Minibinder variants against a YbaB/EbfC family protein

The target was a YbaB/EbfC DNA-binding family protein from Streptosporangiales.

Target sequence: MTATPEGDELTGTGEAAGGLVGAVVSEDGLLARLRLDARAMRFGSQDLADHIVSAVRAAQQDRLERMGEPAASPEEGVLPEEFMRRLDDMEVQAAHDFARLTASLDETLRRLEER

Starting binder sequence: SRAERAVRATRRFVQRFRNIVLGAIHYVKRAFRAGAPFDPEALRILARIHRENFNDLERTENEIIAYIEANS

The predicted pose of the binder on its target:
């Protein structure tokens, strides 16, 4: 009873941009949640990126301040190989998507410079 | 020109967001390899963050480019 209403105390939470960007980091610093309010997409690109970094860093700092206990042993709910495989797939997919978007912007910039 | 600066700003934003998303994935992979507890929900959250925000970024890019081309 007394041990675990604050078991989520081993997570860290942080926010930025007046709450429009929020982050939760799990007990060993894993990013568990990133929330972007739709209004946050109206920031300039530098401002949005800075707010995301600020929220994640705030969550990590919050976790560090709550740390005074040994790290819990890992437990499984998904096979470790599948978890890593899914992360690898996400990395490949994200890299491909961003490369495609950057190439589109580069093409547009090249056309504007030729005018 | 203003059009060129707007496209470059959008490009920088895309690169920053790419670094954040890929950085988060790399961070989780490294923590997991080091034996840190993992959160299966992190897979769902990372996939959702990328998909939803990438779609919004792609839409925003298209709108900015169309506006710039119409006014250049």
């Amino acid at each position: 009873m007394t041990a675990t209403p604050e078991g989520d105390e081993l997570t860290g939470t942080g926010e930025a941009a007046g709450g429009l960007v929020g982050a939760v980091v799990s007990e060993d610093g894993l990013l568990a949640r990133l929330r972007l309010d739709a209004r946050a997409m109206r920031f300039g690109s530098q401002d949005l990126a800075d707010h995301i970094v600020s929220a994640v860093r705030a969550a990590q700092q919050d976790r560090l301040e709550r740390m005074g206990e040994p790290a819990a042993s890992p437990e499984e709910g998904v096979l470790p190989e599948e978890f890593m495989r899914r992360l690898d797939d996400m990395e490949v997919q994200a890299a491909h998507d961003f490369a495609r978007l950057t190439a589109s912007l580069d093409e547009t910039l090249r056309r504007l410079e030729e005018r | 020109s203003r059009a060129e600066r707007a496209v470059r700003a959008t490009r920088r934003f895309v690169q920053r967001f790419r670094n954040i998303v890929l950085g988060a994935i790399h961070y989780v992979k490294r923590a997991f390899r080091a034996g840190a507890p993992f959160d299966p929900e992190a897979l769902r959250i990372l996939a959702r963050i990328h998909r939803e925000n990438f779609n919004d970024l792609e839409r925003t890019e298209n709108e900015i480019i169309a506006y710039i081309e119409a006014n250049s």

All structures and binding outcomes described here were computed, not measured in an assay.

Round 1 introduced p.Lys29Ala in the binder's first helix, and next to the starting design the variant was predicted to bind worse. Lys29 had lain against target Met84 and Leu87 and formed salt bridges with target Asp88 and Glu91. The variant could not be placed reliably, but alanine presumably lacked both the reach and the charge for this site.

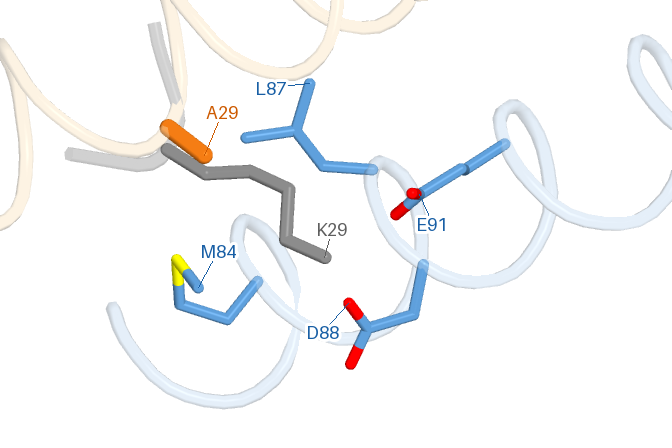
The p.Lys29Ala edit, with the old side chain gray, the new one orange, and target Met84, Leu87, Asp88 and Glu91 blue. Dashes in these pictures mark polar contacts in a single prediction; the description keeps to bonds found in a majority of the models.

In round 2, the predicted interface for p.Tyr27Phe was about as good as that of the running best. Neither ring at this first-helix position touched the target consistently, suggesting that the hydroxyl contributed little. The edit was not kept.

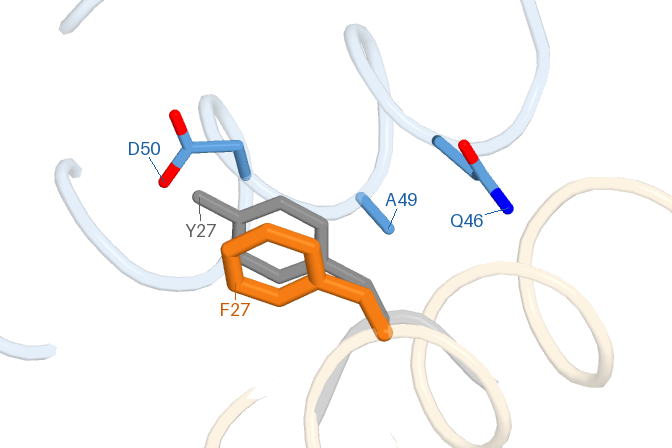
The p.Tyr27Phe edit with target Gln46, Ala49 and Asp50.

Given p.Phe38Ala in round 3, the model expected improved binding, and the edit was carried forward. In the loop between the binder's helices, Phe38 had touched target Val78 and Phe83, whereas alanine reached only Phe83. Binder Val14 also lost target Leu105. These losses did not explain the gain, though the large ring may have crowded the loop.

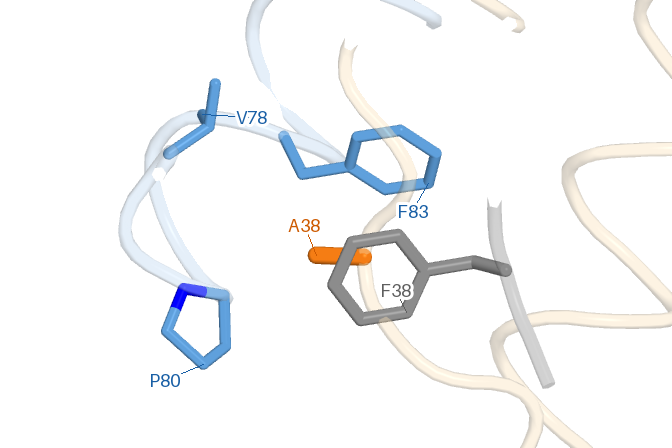
The p.Phe38Ala edit with target Val78, Pro80 and Phe83.

Round 4 tried p.Leu43Asp, predicted to bind less well than the running best. From the second helix, Leu43 had nestled against target Phe83, Arg86 and Leu87. Aspartate formed a salt bridge with Arg86 but lost Leu87. The pairing probably could not repay the cost of putting a charge in a largely hydrophobic patch, and leucine stayed.

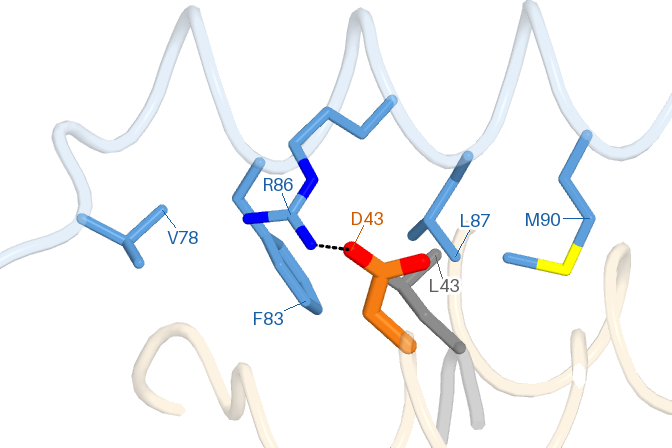
The p.Leu43Asp edit with target Phe83, Arg86, Leu87 and Met90.

For p.Arg48Phe in round 5, the modelled interface was likely equal to that of the running best. This second-helix arginine had touched target Leu31 and hydrogen-bonded to its backbone. Phenylalanine kept only the packing, so the bond appeared dispensable. The edit was set aside.

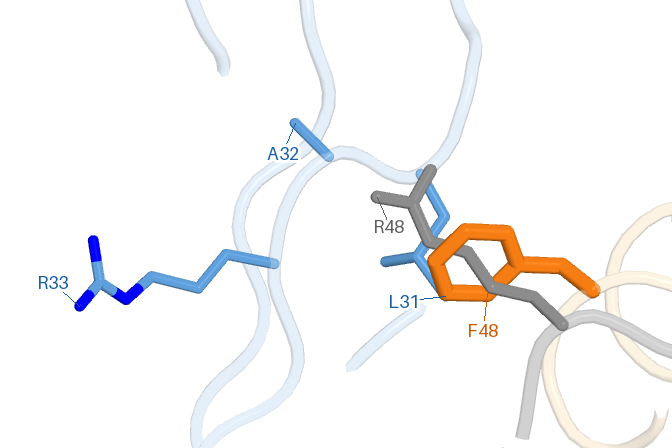
The p.Arg48Phe edit with target Leu31, Ala32 and Arg33.

With p.His50Tyr in round 6, the model expected diminished binding. Both side chains reached from the second helix to target Ala94, Asp97 and Phe98, and both hydrogen-bonded to Asp97. The contacts left the decline unexplained, although the larger ring may have fitted less comfortably. Histidine was retained.

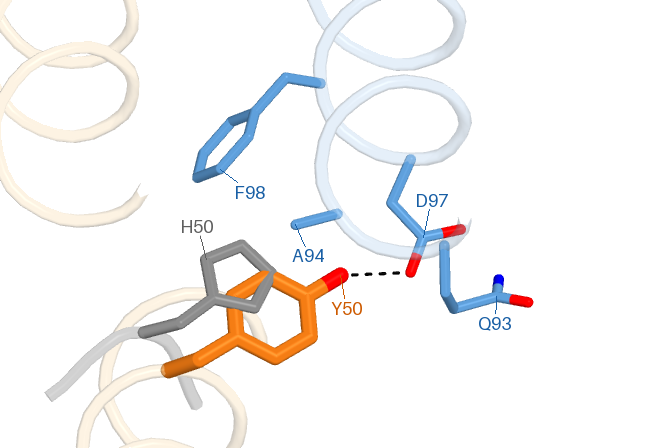
The p.His50Tyr edit with target Gln93, Ala94, Asp97 and Phe98.

Round 7 combined p.Leu43Phe and p.Ile68Glu, and next to the running best the variant was predicted to bind worse. Phe43 kept target Arg86 and reached Met90, but gave up Phe83 and Leu87. Near the end of the second helix, Glu68 still touched target Leu112, now setting a charge against a nonpolar side chain. Either edit could have been responsible, and both were dropped.

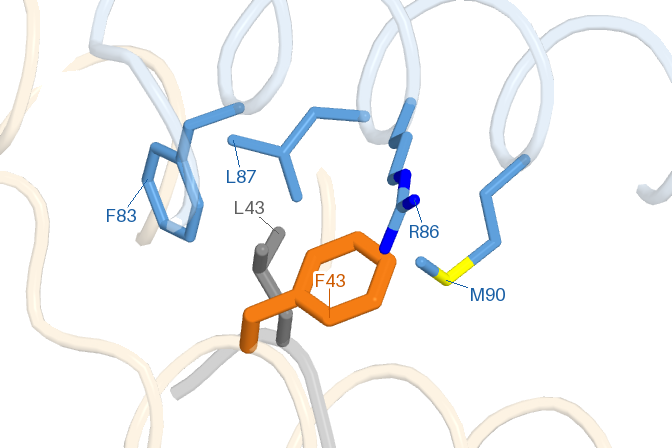
The p.Leu43Phe edit with target Phe83, Arg86, Leu87 and Met90.

In round 8, the predicted interface for p.Ala3Leu with p.Glu61Thr was likely better than that of the running best. Early in the first helix, Leu3 offered more nonpolar surface to the same partner, target Leu112. In the second, Thr61 lost glutamate's hydrogen bond to target Ser104 but stayed against Leu101 and Leu105. Binder Ile65 gained target Ser104 and Leu105, and binder Ile68 gained target Thr108, while binder His50 lost target Phe98. Fuller packing and the removal of a charge beside leucines were both plausible causes, but neither edit was tested alone. Both were carried forward.

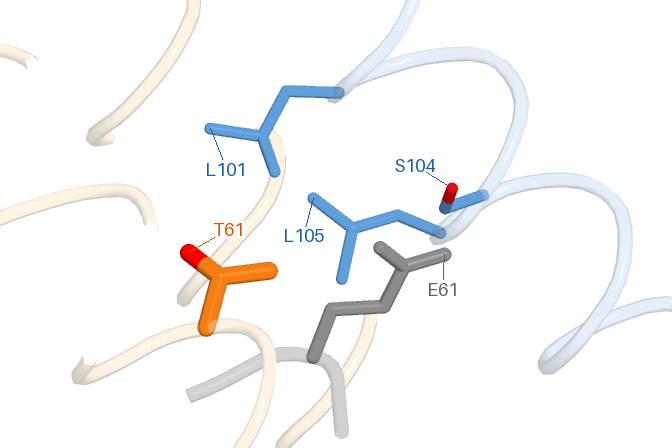
The p.Glu61Thr edit with target Leu101, Ser104 and Leu105.

Given p.Arg18Leu and p.Ile68Val in round 9, the model expected essentially unaltered binding. In the first helix, Leu18 rested on target Phe98 as arginine had, and binder Val68 still met target Thr108 and Leu112. Each apparently supplied comparable packing, and neither was adopted.

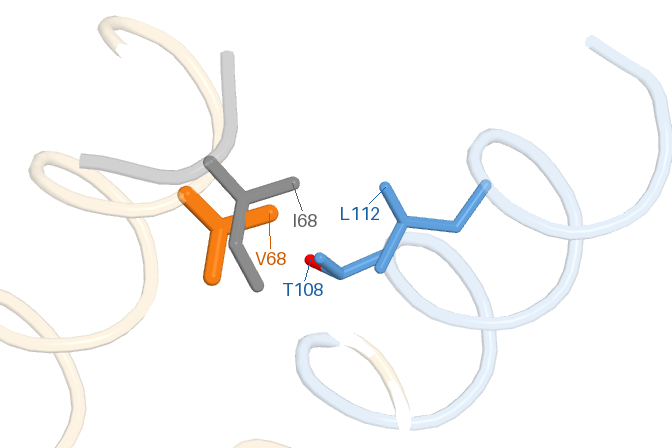
The p.Ile68Val edit with target Thr108 and Leu112.

Round 10 paired p.Arg18Leu with p.Phe32His, giving weaker predicted binding than the running best. Leu18 touched target Ala94 as well as Phe98. Late in the first helix, His32 kept target Pro80, Phe83 and Met84, but presented a more polar ring to this hydrophobic cluster. That mismatch seemed the likelier cause, since Leu18 had been tolerated in round 9, although the histidine was never isolated. The pair was discarded.

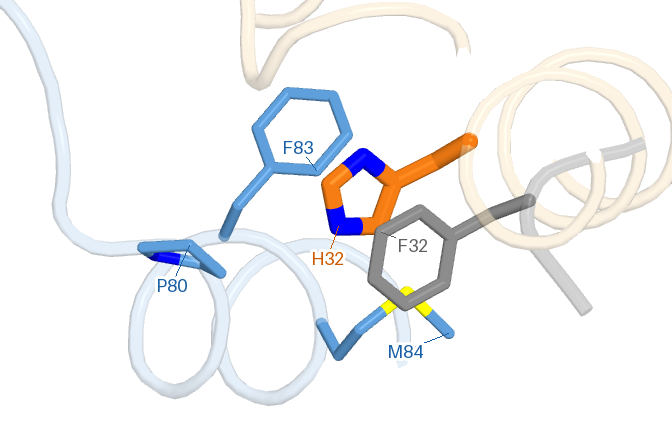
The p.Phe32His edit with target Pro80, Phe83 and Met84.

For p.Arg16Ala with p.Tyr27Phe in round 11, the computed interface was roughly level with that of the running best. Neither original first-helix residue had held a stable contact. The binder shifted on the target, with Ala16 grazing target Val53 and Phe27 meeting target Leu64 and Glu65. The new contacts brought no evident advantage, and the edits were left out.

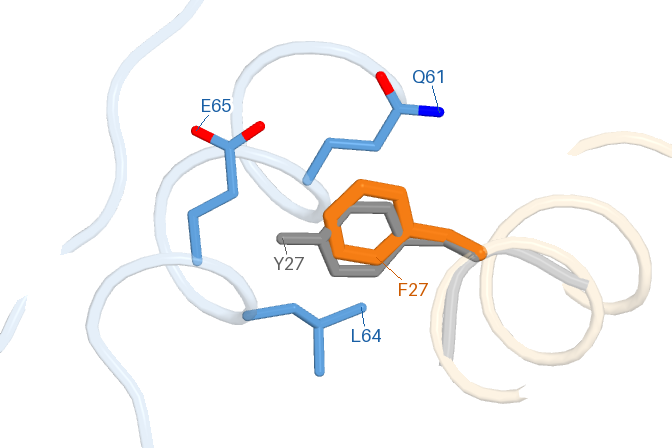
The p.Tyr27Phe edit with target Gln61, Leu64 and Glu65.

With p.Leu57Ala in round 12, the model expected stronger binding, and the variant became the running best. Midway along the second helix, Leu57 had leaned on target Leu101, whereas alanine met target Phe98. Binder Glu58 picked up Leu101, and binder Ile65 lost target Leu105. The smaller side chain may have let the helix settle more comfortably against these bulky target residues.

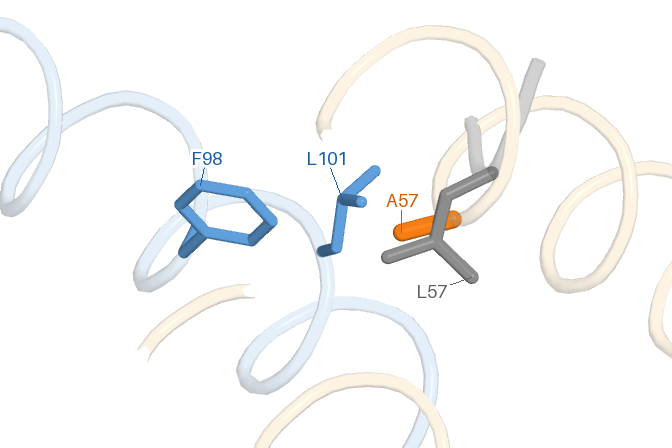
The p.Leu57Ala edit with target Phe98 and Leu101.

Round 13 tested p.Ile68Val alone, and the variant was predicted to bind about as well as the running best. Valine preserved the contacts with target Thr108 and Leu112, so isoleucine's extra carbon seemed unimportant. The running best was unchanged.

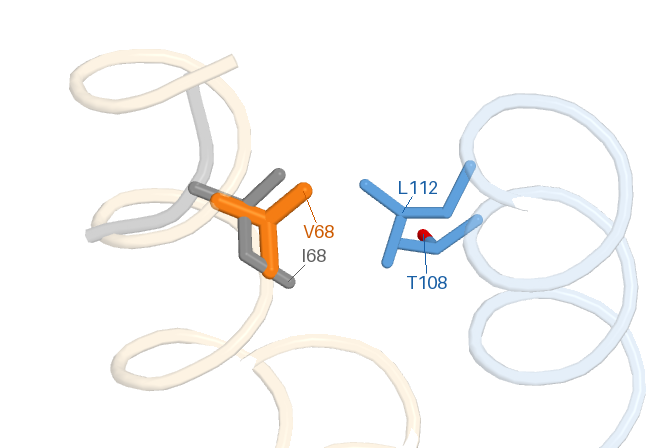
The p.Ile68Val edit with target Thr108 and Leu112.

In round 14, the modelled interface for p.Arg48Tyr likely matched that of the running best. Arg48 had only brushed target Gln46, while tyrosine lay against target Leu31 and hydrogen-bonded to its backbone. As in round 5, contacts here appeared to count for little, and arginine stayed.

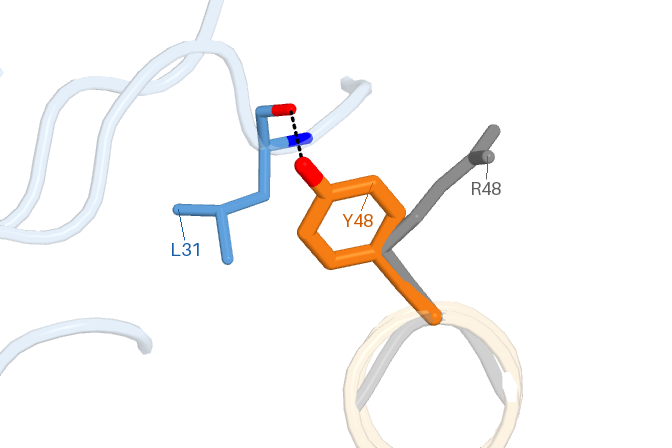
The p.Arg48Tyr edit with target Leu31.

Given p.Glu58Asp in round 15, the model expected much the same binding. The shorter acid on the second helix kept target Leu101 but lost the salt bridge to target Arg100, suggesting that this pairing added little. The edit was not taken up.

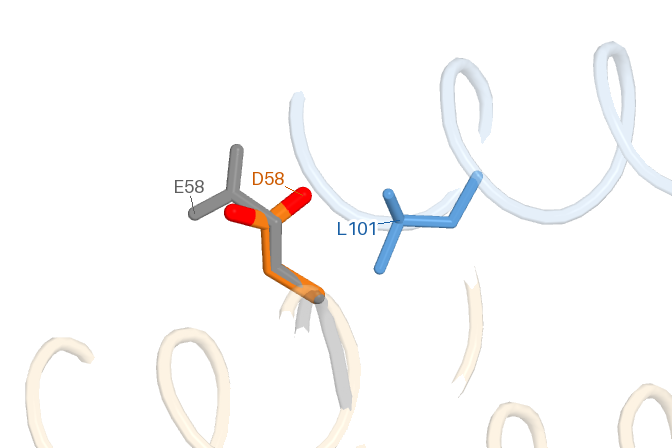
The p.Glu58Asp edit with target Leu101.

Round 16 repeated p.Arg18Leu with p.Ile68Val, now alongside binder Ala57, and predicted binding was on a par with the running best. Leu18 added target Ala94 to Phe98, and Val68 held target Thr108 and Leu112. The binder moved, and its Glu58 parted from target Arg100, again at no apparent cost. Neither edit was kept.

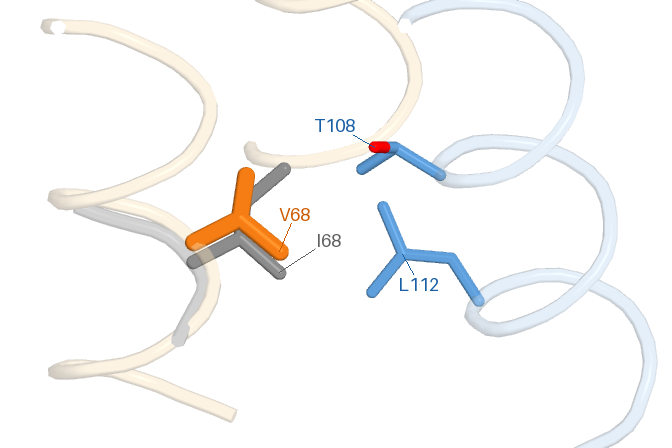
The p.Ile68Val edit with target Thr108 and Leu112.

For p.Arg18Tyr in round 17, the predicted interface was likely equal to that of the running best. Tyrosine spread over target Ala94, Ala95 and Phe98, where arginine had met only Phe98. The wider coverage apparently offered no net benefit, and arginine remained.

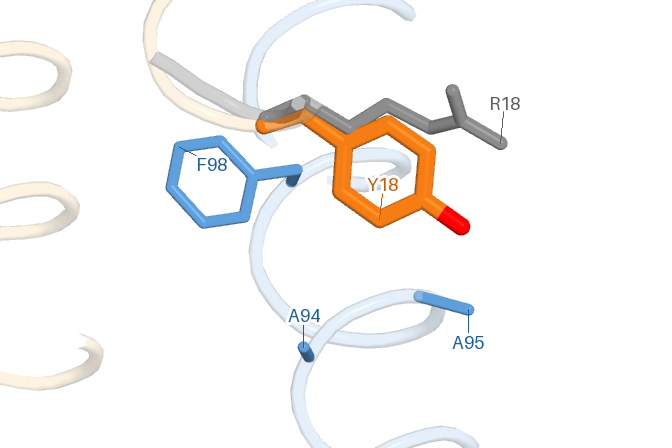
The p.Arg18Tyr edit with target Ala94, Ala95 and Phe98.

The best design overall came from round 12 and carried p.Ala3Leu, p.Phe38Ala, p.Leu57Ala and p.Glu61Thr. It ranked far above the start in predicted binding, and its interface was modelled with confidence.

Final binder sequence: SRLERAVRATRRFVQRFRNIVLGAIHYVKRAFRAGAPADPEALRILARIHRENFNDAERTTNEIIAYIEANS

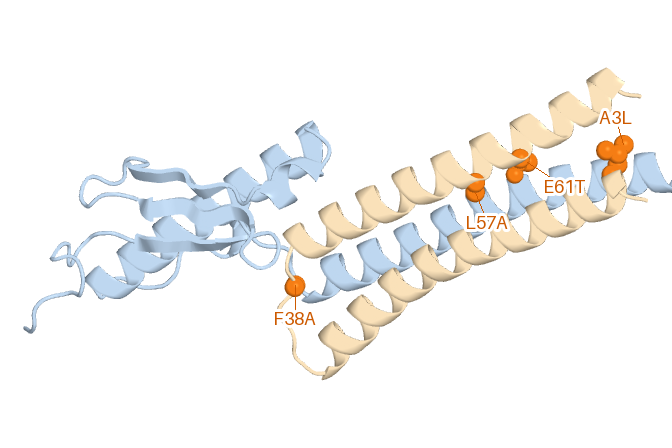
The final complex, with the target pale blue, the binder pale orange and the side chains that differ from the start as orange spheres.

The predictions favored two binder helices covering a hydrophobic stripe on the target from Pro80 to Leu112. At one end, they favored binder Lys29, long and positive, beside target Asp88 and Glu91, with nonpolar binder Leu43 and probably Phe32 around target Phe83. In the middle, they preferred histidine to tyrosine at binder position 50, facing target Asp97. Small alanines suited binder positions 38 and 57, opposite target Phe83 and Phe98. At the far end, binder Leu3 and uncharged Thr61 were favored as a pair against the target's leucines, with either isoleucine or valine at binder position 68.

The predictions argued against truncating binder Lys29, making position 43 acidic or enlarging position 50 to tyrosine. Less certainly, because they came in paired edits, they disfavored binder His32, Phe43 and Glu68. Binder positions 16, 18, 27, 48 and 58 appeared tolerant of the replacements tried, and an added contact was not by itself a sign of better predicted binding.